# Nanobody recognition of a DUF29 domain-containing protein

The target, a DUF29 domain-containing protein: MEELLELRQFLEQGKIHEALLLVDELEEMSLSDKINKIDSYGVILLIHLIKQKAEKRSTRSWDVSIENTVREINKINKRRKSGGFYLNQAELIDILQQGYQVALKRAALEAFEGRYEAQELAAMVDQQETLTEALKLIQQ

The starting nanobody, numbered sequentially along its chain: QVQLQESGGGLVQPGGSLRLSCAASGDIVRFRYSGWYRQSPGKQRELVATISRKGTPFHVYSVKGRFTISRENAKNAWYLQMNSLKPEDTGVYYCHAKYRFSPDSWGQGTQVTVSS

The predicted pose of the binder on its target:
């Protein structure tokens, strides 16, 4: 694994700061499957929150989708042996922020039966409000 | 363990401003995230703002447009500029950092009181 060879080189050269940054990257790589799954569920969560806020309504189907995605995110994020969570609030919000534009584009295909482009839909929905609400739902 | 110390809290009238500072004992470029939480009496500690290692900020909706998080890597510090303060902003503000496998790091807290 090229990262392990690079780590060895940094350590042999006495570049401790660079080595520690690489260890931080390896930690993220070890969690990559969980992060990708949380990102996917996070996009689905955001799609439904965006539709709710844009249309100022909800449906039973949207409510169930929100509940299920929150449950799946928490299931993935829960540590089995030590308790607690793999990702904290700051890590979760960073993932949600990175997925927001994809969620907005997908929500625009559905909200108002696709009447509006994503940019127009964006004017109807506050991103920070939506992200704050998503984080609150995940934190229970 | 990294030590975090807040400063800049105090008593201020509604509409006033404060600037909170967090000084870290370690190299903050290693933090994946740095941020600010607050705790009002009788409530749980809540996120106020966070900034990623790459400098991407996030502010919770209740402080949008009034608070700004920033970071100075060279000084091992990050800040919360708080403008247009309201009584509901009253609470103890904690700086927060997260890196690697270590548990979350917290400061001891600084009191912010917004009242007439």
């Amino acid at each position: 694994m090229e990262e392990l060879l690079e780590l060895r080189q940094f350590l042999e050269q006495g570049k401790i700061h660079e080595a520690l940054l690489l260890v931080d990257e390896l930690e993220e790589m070890s969690l990559s499957d969980k992060i990708n799954k949380i990102d996917s569920y996070g996009v689905i969560l955001l799609i439904h929150l965006i539709k709710q806020k844009a249309e100022k309504r909800s449906t039973r189907s949207w409510d169930v989708s929100i509940e299920n995605t929150v449950r799946e995110i928490n299931k993935i994020n829960k540590r089995r042996k030590s308790g607690g969570f793999y990702l904290n609030q700051a890590e979760l919000i960073d993932i949600l922020q990175q997925g927001y534009q994809v969620a907005l584009k997908r929500a625009a295909l559905e909200a108002f039966e696709g009447r509006y482009e994503a940019q127009e839909l964006a004017a109807m929905v506050d991103q920070q409000e939506t992200l704050t609400e998503a984080l609150k739902l995940i934190q229970q | 363990q990294v030590q975090l110390q807040e400063s800049g809290g105090g008593l201020v009238q509604p509409g006033g401003s404060l600037r909170l500072s967090c000084a870290a004992s370690g190299d903050i470029v290693r933090f994946r995230y740095s941020g600010w939480y607050r705790q009002s009496p009788g409530k749980q500690r809540e996120l106020v703002a966070t900034i990623s290692r790459k400098g991407t900020p996030f502010h919770v909706y209740s402080v949008k447009g009034r608070f700004t998080i920033s970071r100075e890597n060279a000084k091992n510090a990050w800040y919360l500029q708080m403008n247009s303060l309201k009584p509901e902003d009253t609470g103890v503000y904690y700086c927060h950092a997260k890196y690697r496998f270590s548990p979350d790091s917290w400061g001891q807290g600084t009191q912010v009181t917004v009242s007439s």

All structures and changes in binding were predicted by computer, and none was measured in the lab.

## R30T

The CDR1 swap R30T sharply reduced predicted binding relative to the starting nanobody. R30 had formed a salt bridge with target D24, which short, neutral threonine could not supply. The mutant could not be placed reliably on the target and was dropped.

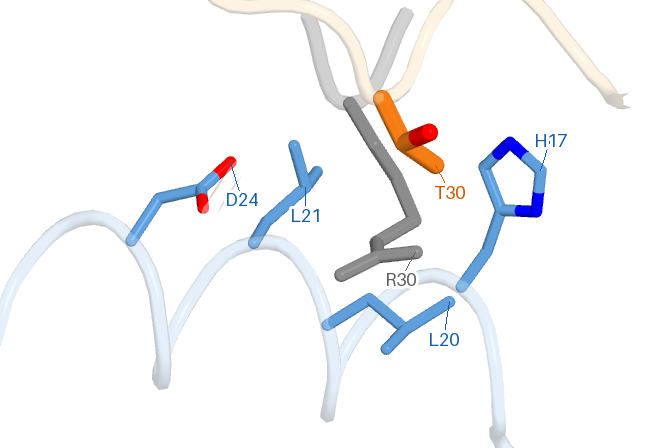
R30T near target H17, L20, L21 and D24, with the old side chain gray, the new one orange and target residues blue. Throughout, dashed lines are the polar contacts of just the one model drawn; the discussion ignores those that don't recur across predictions.

## Y33Q

Y33Q, also in CDR1, scored below the starting design. The tyrosine had rested against target A90, E91 and D94 and hydrogen-bonded to D94. Glutamine's contacts were uncertain, but losing a broad ring against this helix was a plausible cost.

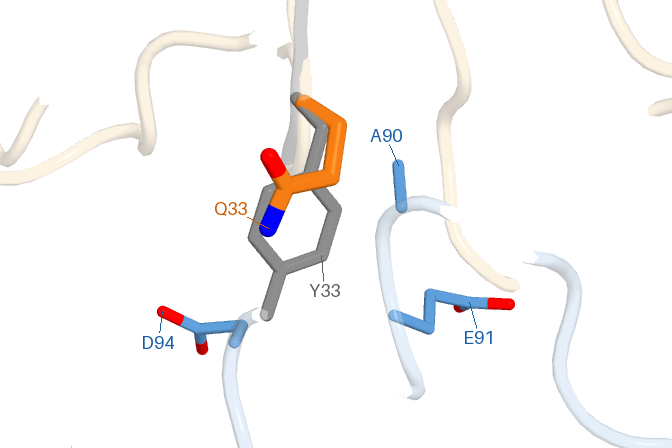
Y33Q beside target A90, E91 and D94.

## F58T

With F58T in CDR2, the nanobody was predicted to bind far more weakly. F58 had lain against target I93, Q97 and L131, a largely hydrophobic patch. No dependable binding mode emerged, and threonine was probably too small and polar to cover that surface.

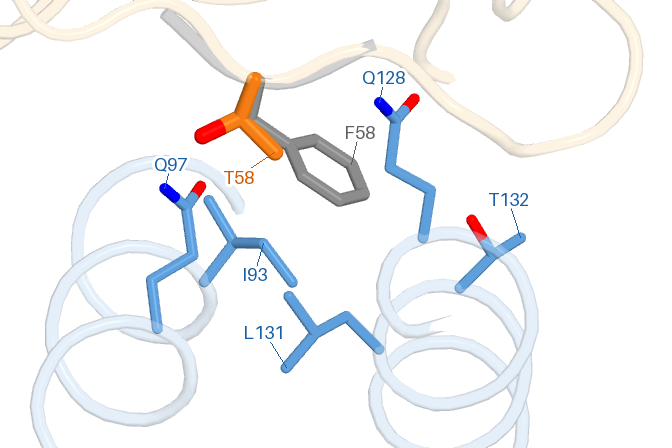
F58T, overlaid on the earlier pose, with target I93, Q97, Q128, L131 and T132.

## R30H

The predicted effect of R30H was strongly negative. Histidine, like threonine, lacked arginine's reach and dependable positive charge, so both results suggested a need for the bridge to target D24. The mutant's own geometry remained unresolved.

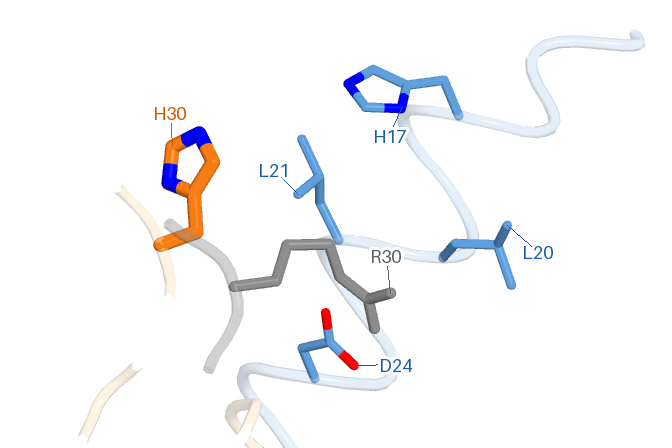
R30H near target H17, L20, L21 and D24.

## V29L, Y33N and F58V

Combining V29L, Y33N and F58V greatly reduced predicted binding. V29 in CDR1 had made no consistent target contact, whereas the other swaps removed two rings from the interface. Those losses were the likelier cause, although the complex was uncertain and no swap was isolated.

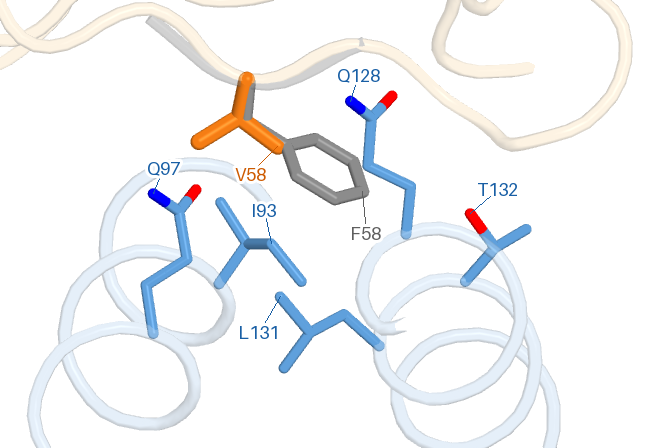
F58V, overlaid on the earlier pose, with target I93, Q97, Q128, L131 and T132.

## R32L, Y33F and R53W

The mutant carrying R32L, Y33F and R53W scored far below the start. It gave up the CDR1 charge that had paired with target E28, removed the hydroxyl of Y33, and added bulk at a CDR2 position with no lasting target contact. No trustworthy complex was obtained, and the effects could not be separated.

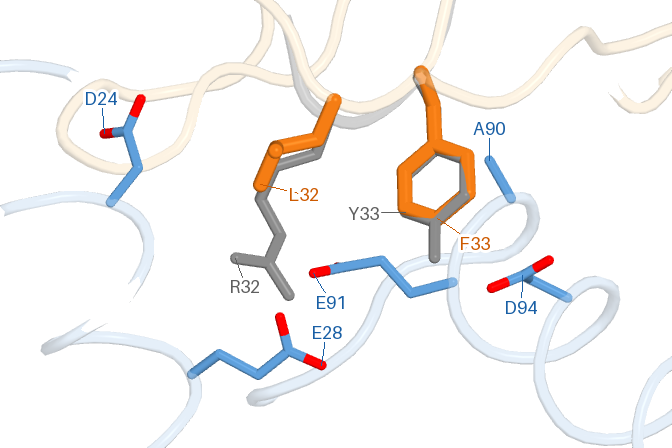
Y33F and R32L, overlaid on the earlier pose, with target D24, E28, A90, E91 and D94.

## V29M, T50L and H59Q

Together, V29M, T50L and H59Q were expected to reduce affinity substantially. In CDR2, T50 had sat against target A90, while H59 had only grazed target Q128 and T132. V29 had no regular partner. Leucine might have crowded A90, but the mutant's placement was too doubtful to tell. The starting nanobody remained the best design so far.

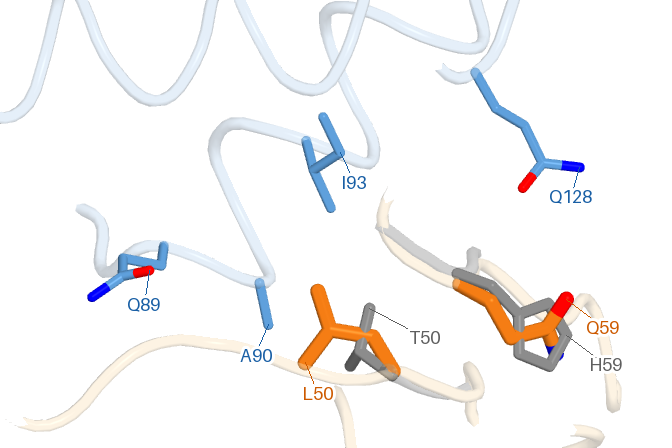
T50L and H59Q, overlaid on the earlier pose, with target Q89, A90, I93 and Q128.

## D104E

D104E in CDR3 greatly improved predicted binding and became the best design so far. Aspartate had scarcely reached N88 in a target loop, whereas glutamate hydrogen-bonded to it, presumably helped by its extra methylene.

Nearby contacts rearranged as well. Nanobody Y33 lost its packing and hydrogen bond with target D94 and bonded to N88 instead, while nanobody K98 gained a salt bridge to target E91. The benefit may have come from this whole network.

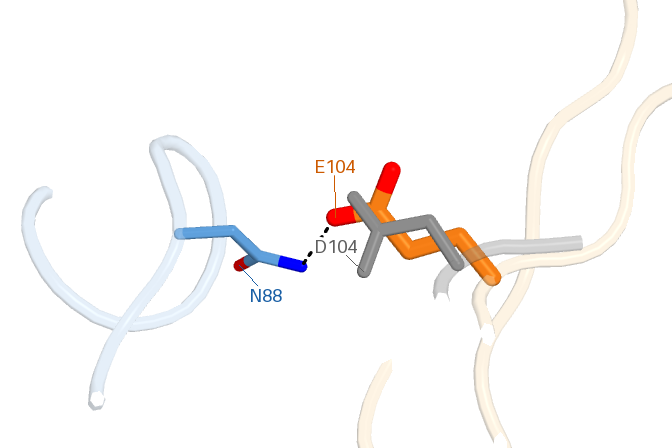
D104E beside target N88.

## R32Y

Added to the D104E design, R32Y had a strongly negative predicted effect. R32 had by then paired with target E91, a salt bridge that neutral tyrosine could not form. The mutant had no well-defined placement, but the result suggested that this acidic surface favored a positive charge.

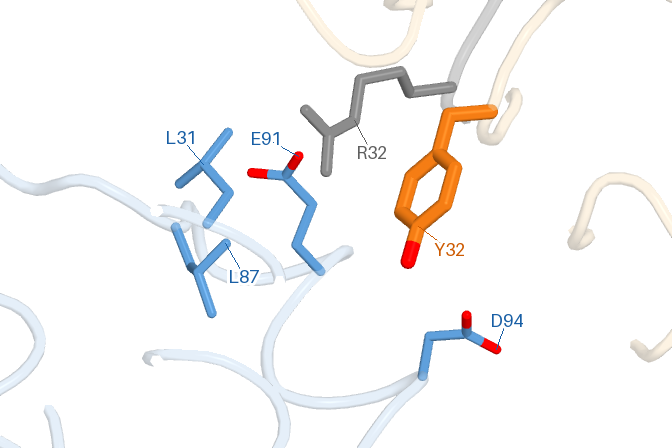
R32Y among target L31, L87, E91 and D94.

## Y33Q, S52T and K98V

The combination of Y33Q, S52T and K98V scored far below the best design so far. Q33 touched target A90 and hydrogen-bonded to its backbone, but lacked tyrosine's contacts with target N88 and E91. In CDR3, V98 leaned on N88 where lysine had bridged to E91. Position 52 in CDR2 only brushed target D94 with either side chain. The lost ring, the lost bridge or both could have been responsible.

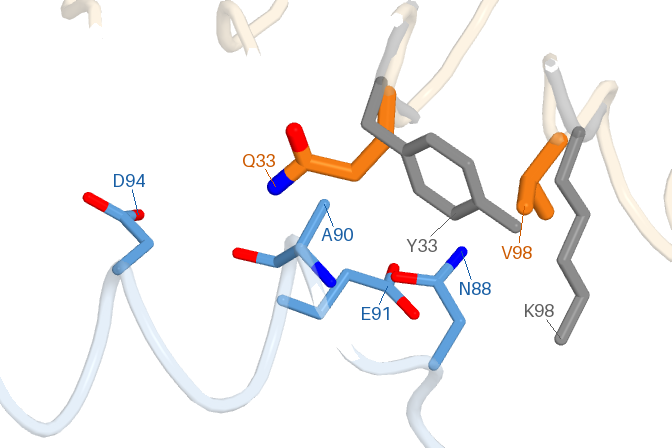
Y33Q and K98V with target N88, A90, E91 and D94, the old binder overlaid on the new pose.

## H59F

The H59F mutant was predicted to bind more weakly than the D104E design. Histidine had made only glancing contact with target Q128 and T132, and F59 formed a backbone hydrogen bond to Q128. These contacts did not explain the decline, and histidine was retained.

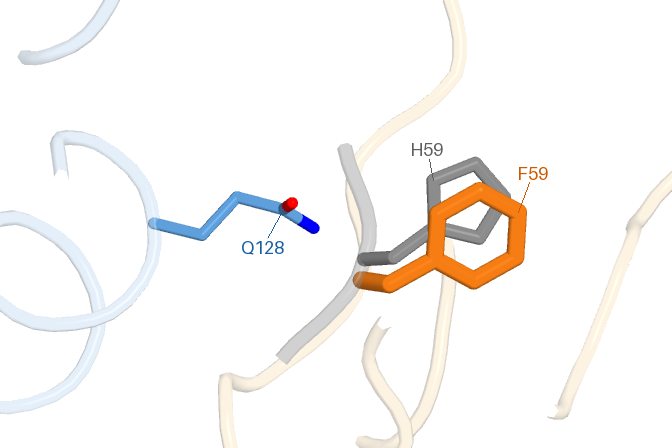
H59F beside target Q128.

## Y33F

Y33F alone improved predicted binding and joined D104E in the best design so far. The ring stayed against target A90 and E91, gave up its contact and hydrogen bond with N88, and returned to D94. Nanobody E104 also lost its bond to N88, but nanobody H59 gained a backbone hydrogen bond to target Q128, and R100 in CDR3 settled against target L31.

Set beside Y33Q, this suggested that the ring mattered more than the hydroxyl. It also showed that a useful swap could be hidden in a poorly scoring combination, although that earlier mutant had lacked D104E too.

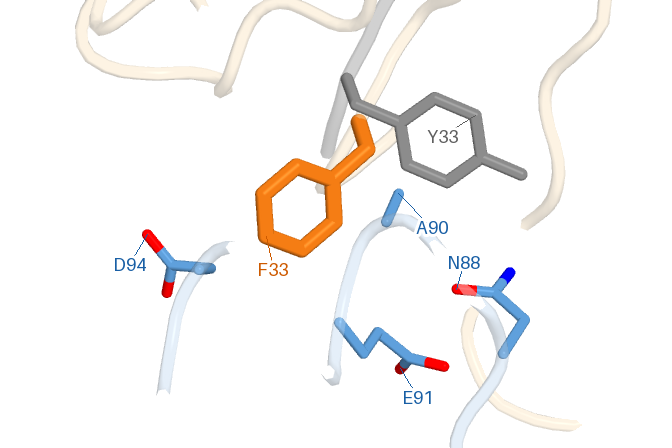
Y33F with target N88, A90, E91 and D94.

## F58M

Predicted binding fell steeply when F58M was added to the D104E and Y33F design. Flexible methionine, although hydrophobic, apparently could not replace a flat ring against target I93, Q97 and L131. Its own contacts could not be established.

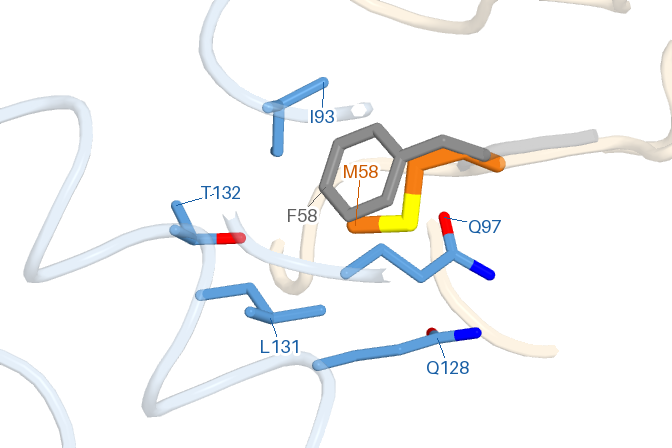
F58M among target I93, Q97, Q128, L131 and T132.

## F58L

F58L scored far below the best design so far. Branched leucine likewise yielded no reliable complex. With threonine, methionine and leucine each unfavorable alone, the target patch around I93 and L131 seemed to need phenylalanine's size and shape as well as its hydrophobicity.

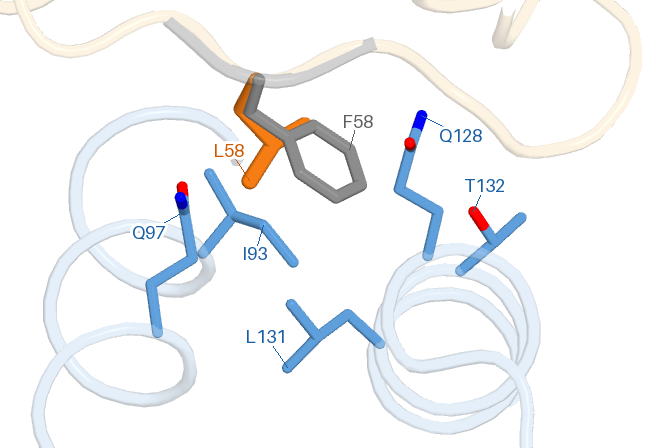
F58L, overlaid on the earlier pose, with target I93, Q97, Q128, L131 and T132.

## T50Y

T50Y was expected to reduce affinity greatly and was not kept. Tyrosine extended the contact from target A90 to I93, and framework residue L47 gained packing and a backbone hydrogen bond with target Q89. However, nanobody F58 lost contact with target Q97, and H59 lost its bond to target Q128. The added bulk probably displaced neighboring CDR2 contacts worth more than the new ones.

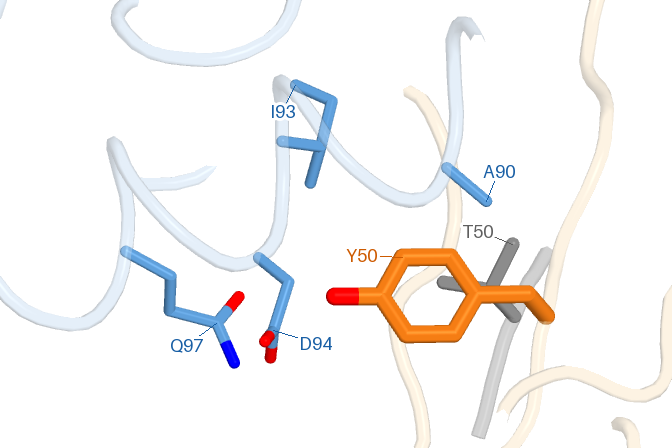
T50Y with target A90, I93, D94 and Q97.

## S52T, K54D and K98S

With S52T, K54D and K98S, the nanobody was predicted to bind more tightly than the best design so far, and all three were kept. K98 by then only skimmed target N88, whereas the small serine hydrogen-bonded to it. T52 gained a marginal contact with target D94, and position 54 in CDR2 had no persistent partner before or after. Framework K64 lost its packing against target D126 but still formed a salt bridge with it. The serine bond was a plausible source of the gain, though no mutant isolated it.

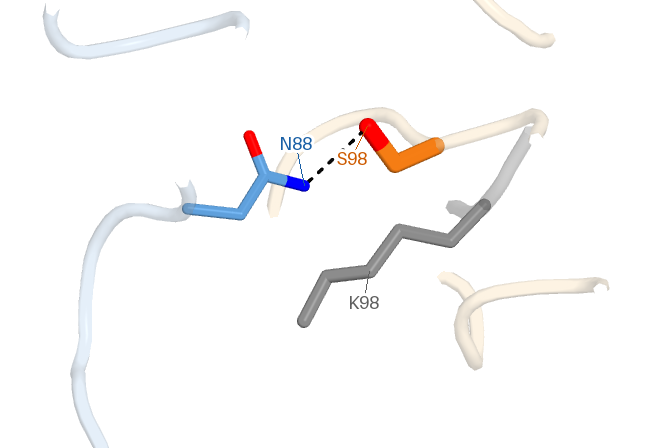
K98S beside target N88.

## What this target wants from a binder

The best design overall carried Y33F, S52T, K54D, K98S and D104E. It was predicted to bind far more tightly than the start, with a confidently modelled interface.

Its sequence: QVQLQESGGGLVQPGGSLRLSCAASGDIVRFRFSGWYRQSPGKQRELVATITRDGTPFHVYSVKGRFTISRENAKNAWYLQMNSLKPEDTGVYYCHASYRFSPESWGQGTQVTVSS

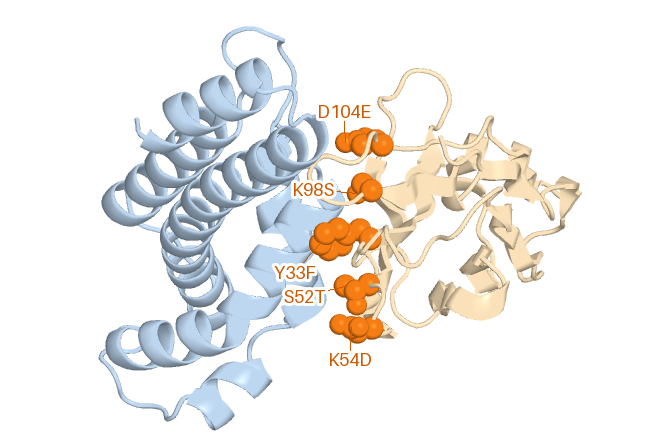
The final complex, with the target pale blue, the binder pale orange and side chains that differ from the start as orange spheres.

The predictions favored two phenylalanines on the nanobody: F33 against target A90, E91 and D94, and F58 against target I93, Q97 and L131. Compact T50 suited the space beside A90. Near target N88, they favored glutamate over aspartate at nanobody position 104, although its hydrogen bond did not persist, and serine at 98 when accompanied by T52 and D54.

Arginine was preferred at nanobody positions 30 and 32. R32 paired with target E28, E91 or, finally, D94. R30 was tested only in the starting design, and its bridge was absent from the final interface.

Unvaried residues supplied much of the remaining contact. Nanobody P57 bonded through backbone to target Q97, framework V60, Y61 and K64 engaged the target stretch from D126 to T132, and CDR3 residues R100 and F101 together covered target E27 and L31.

The predictions argued against removing either ring, replacing either CDR1 arginine, enlarging position 50 or placing phenylalanine at 59.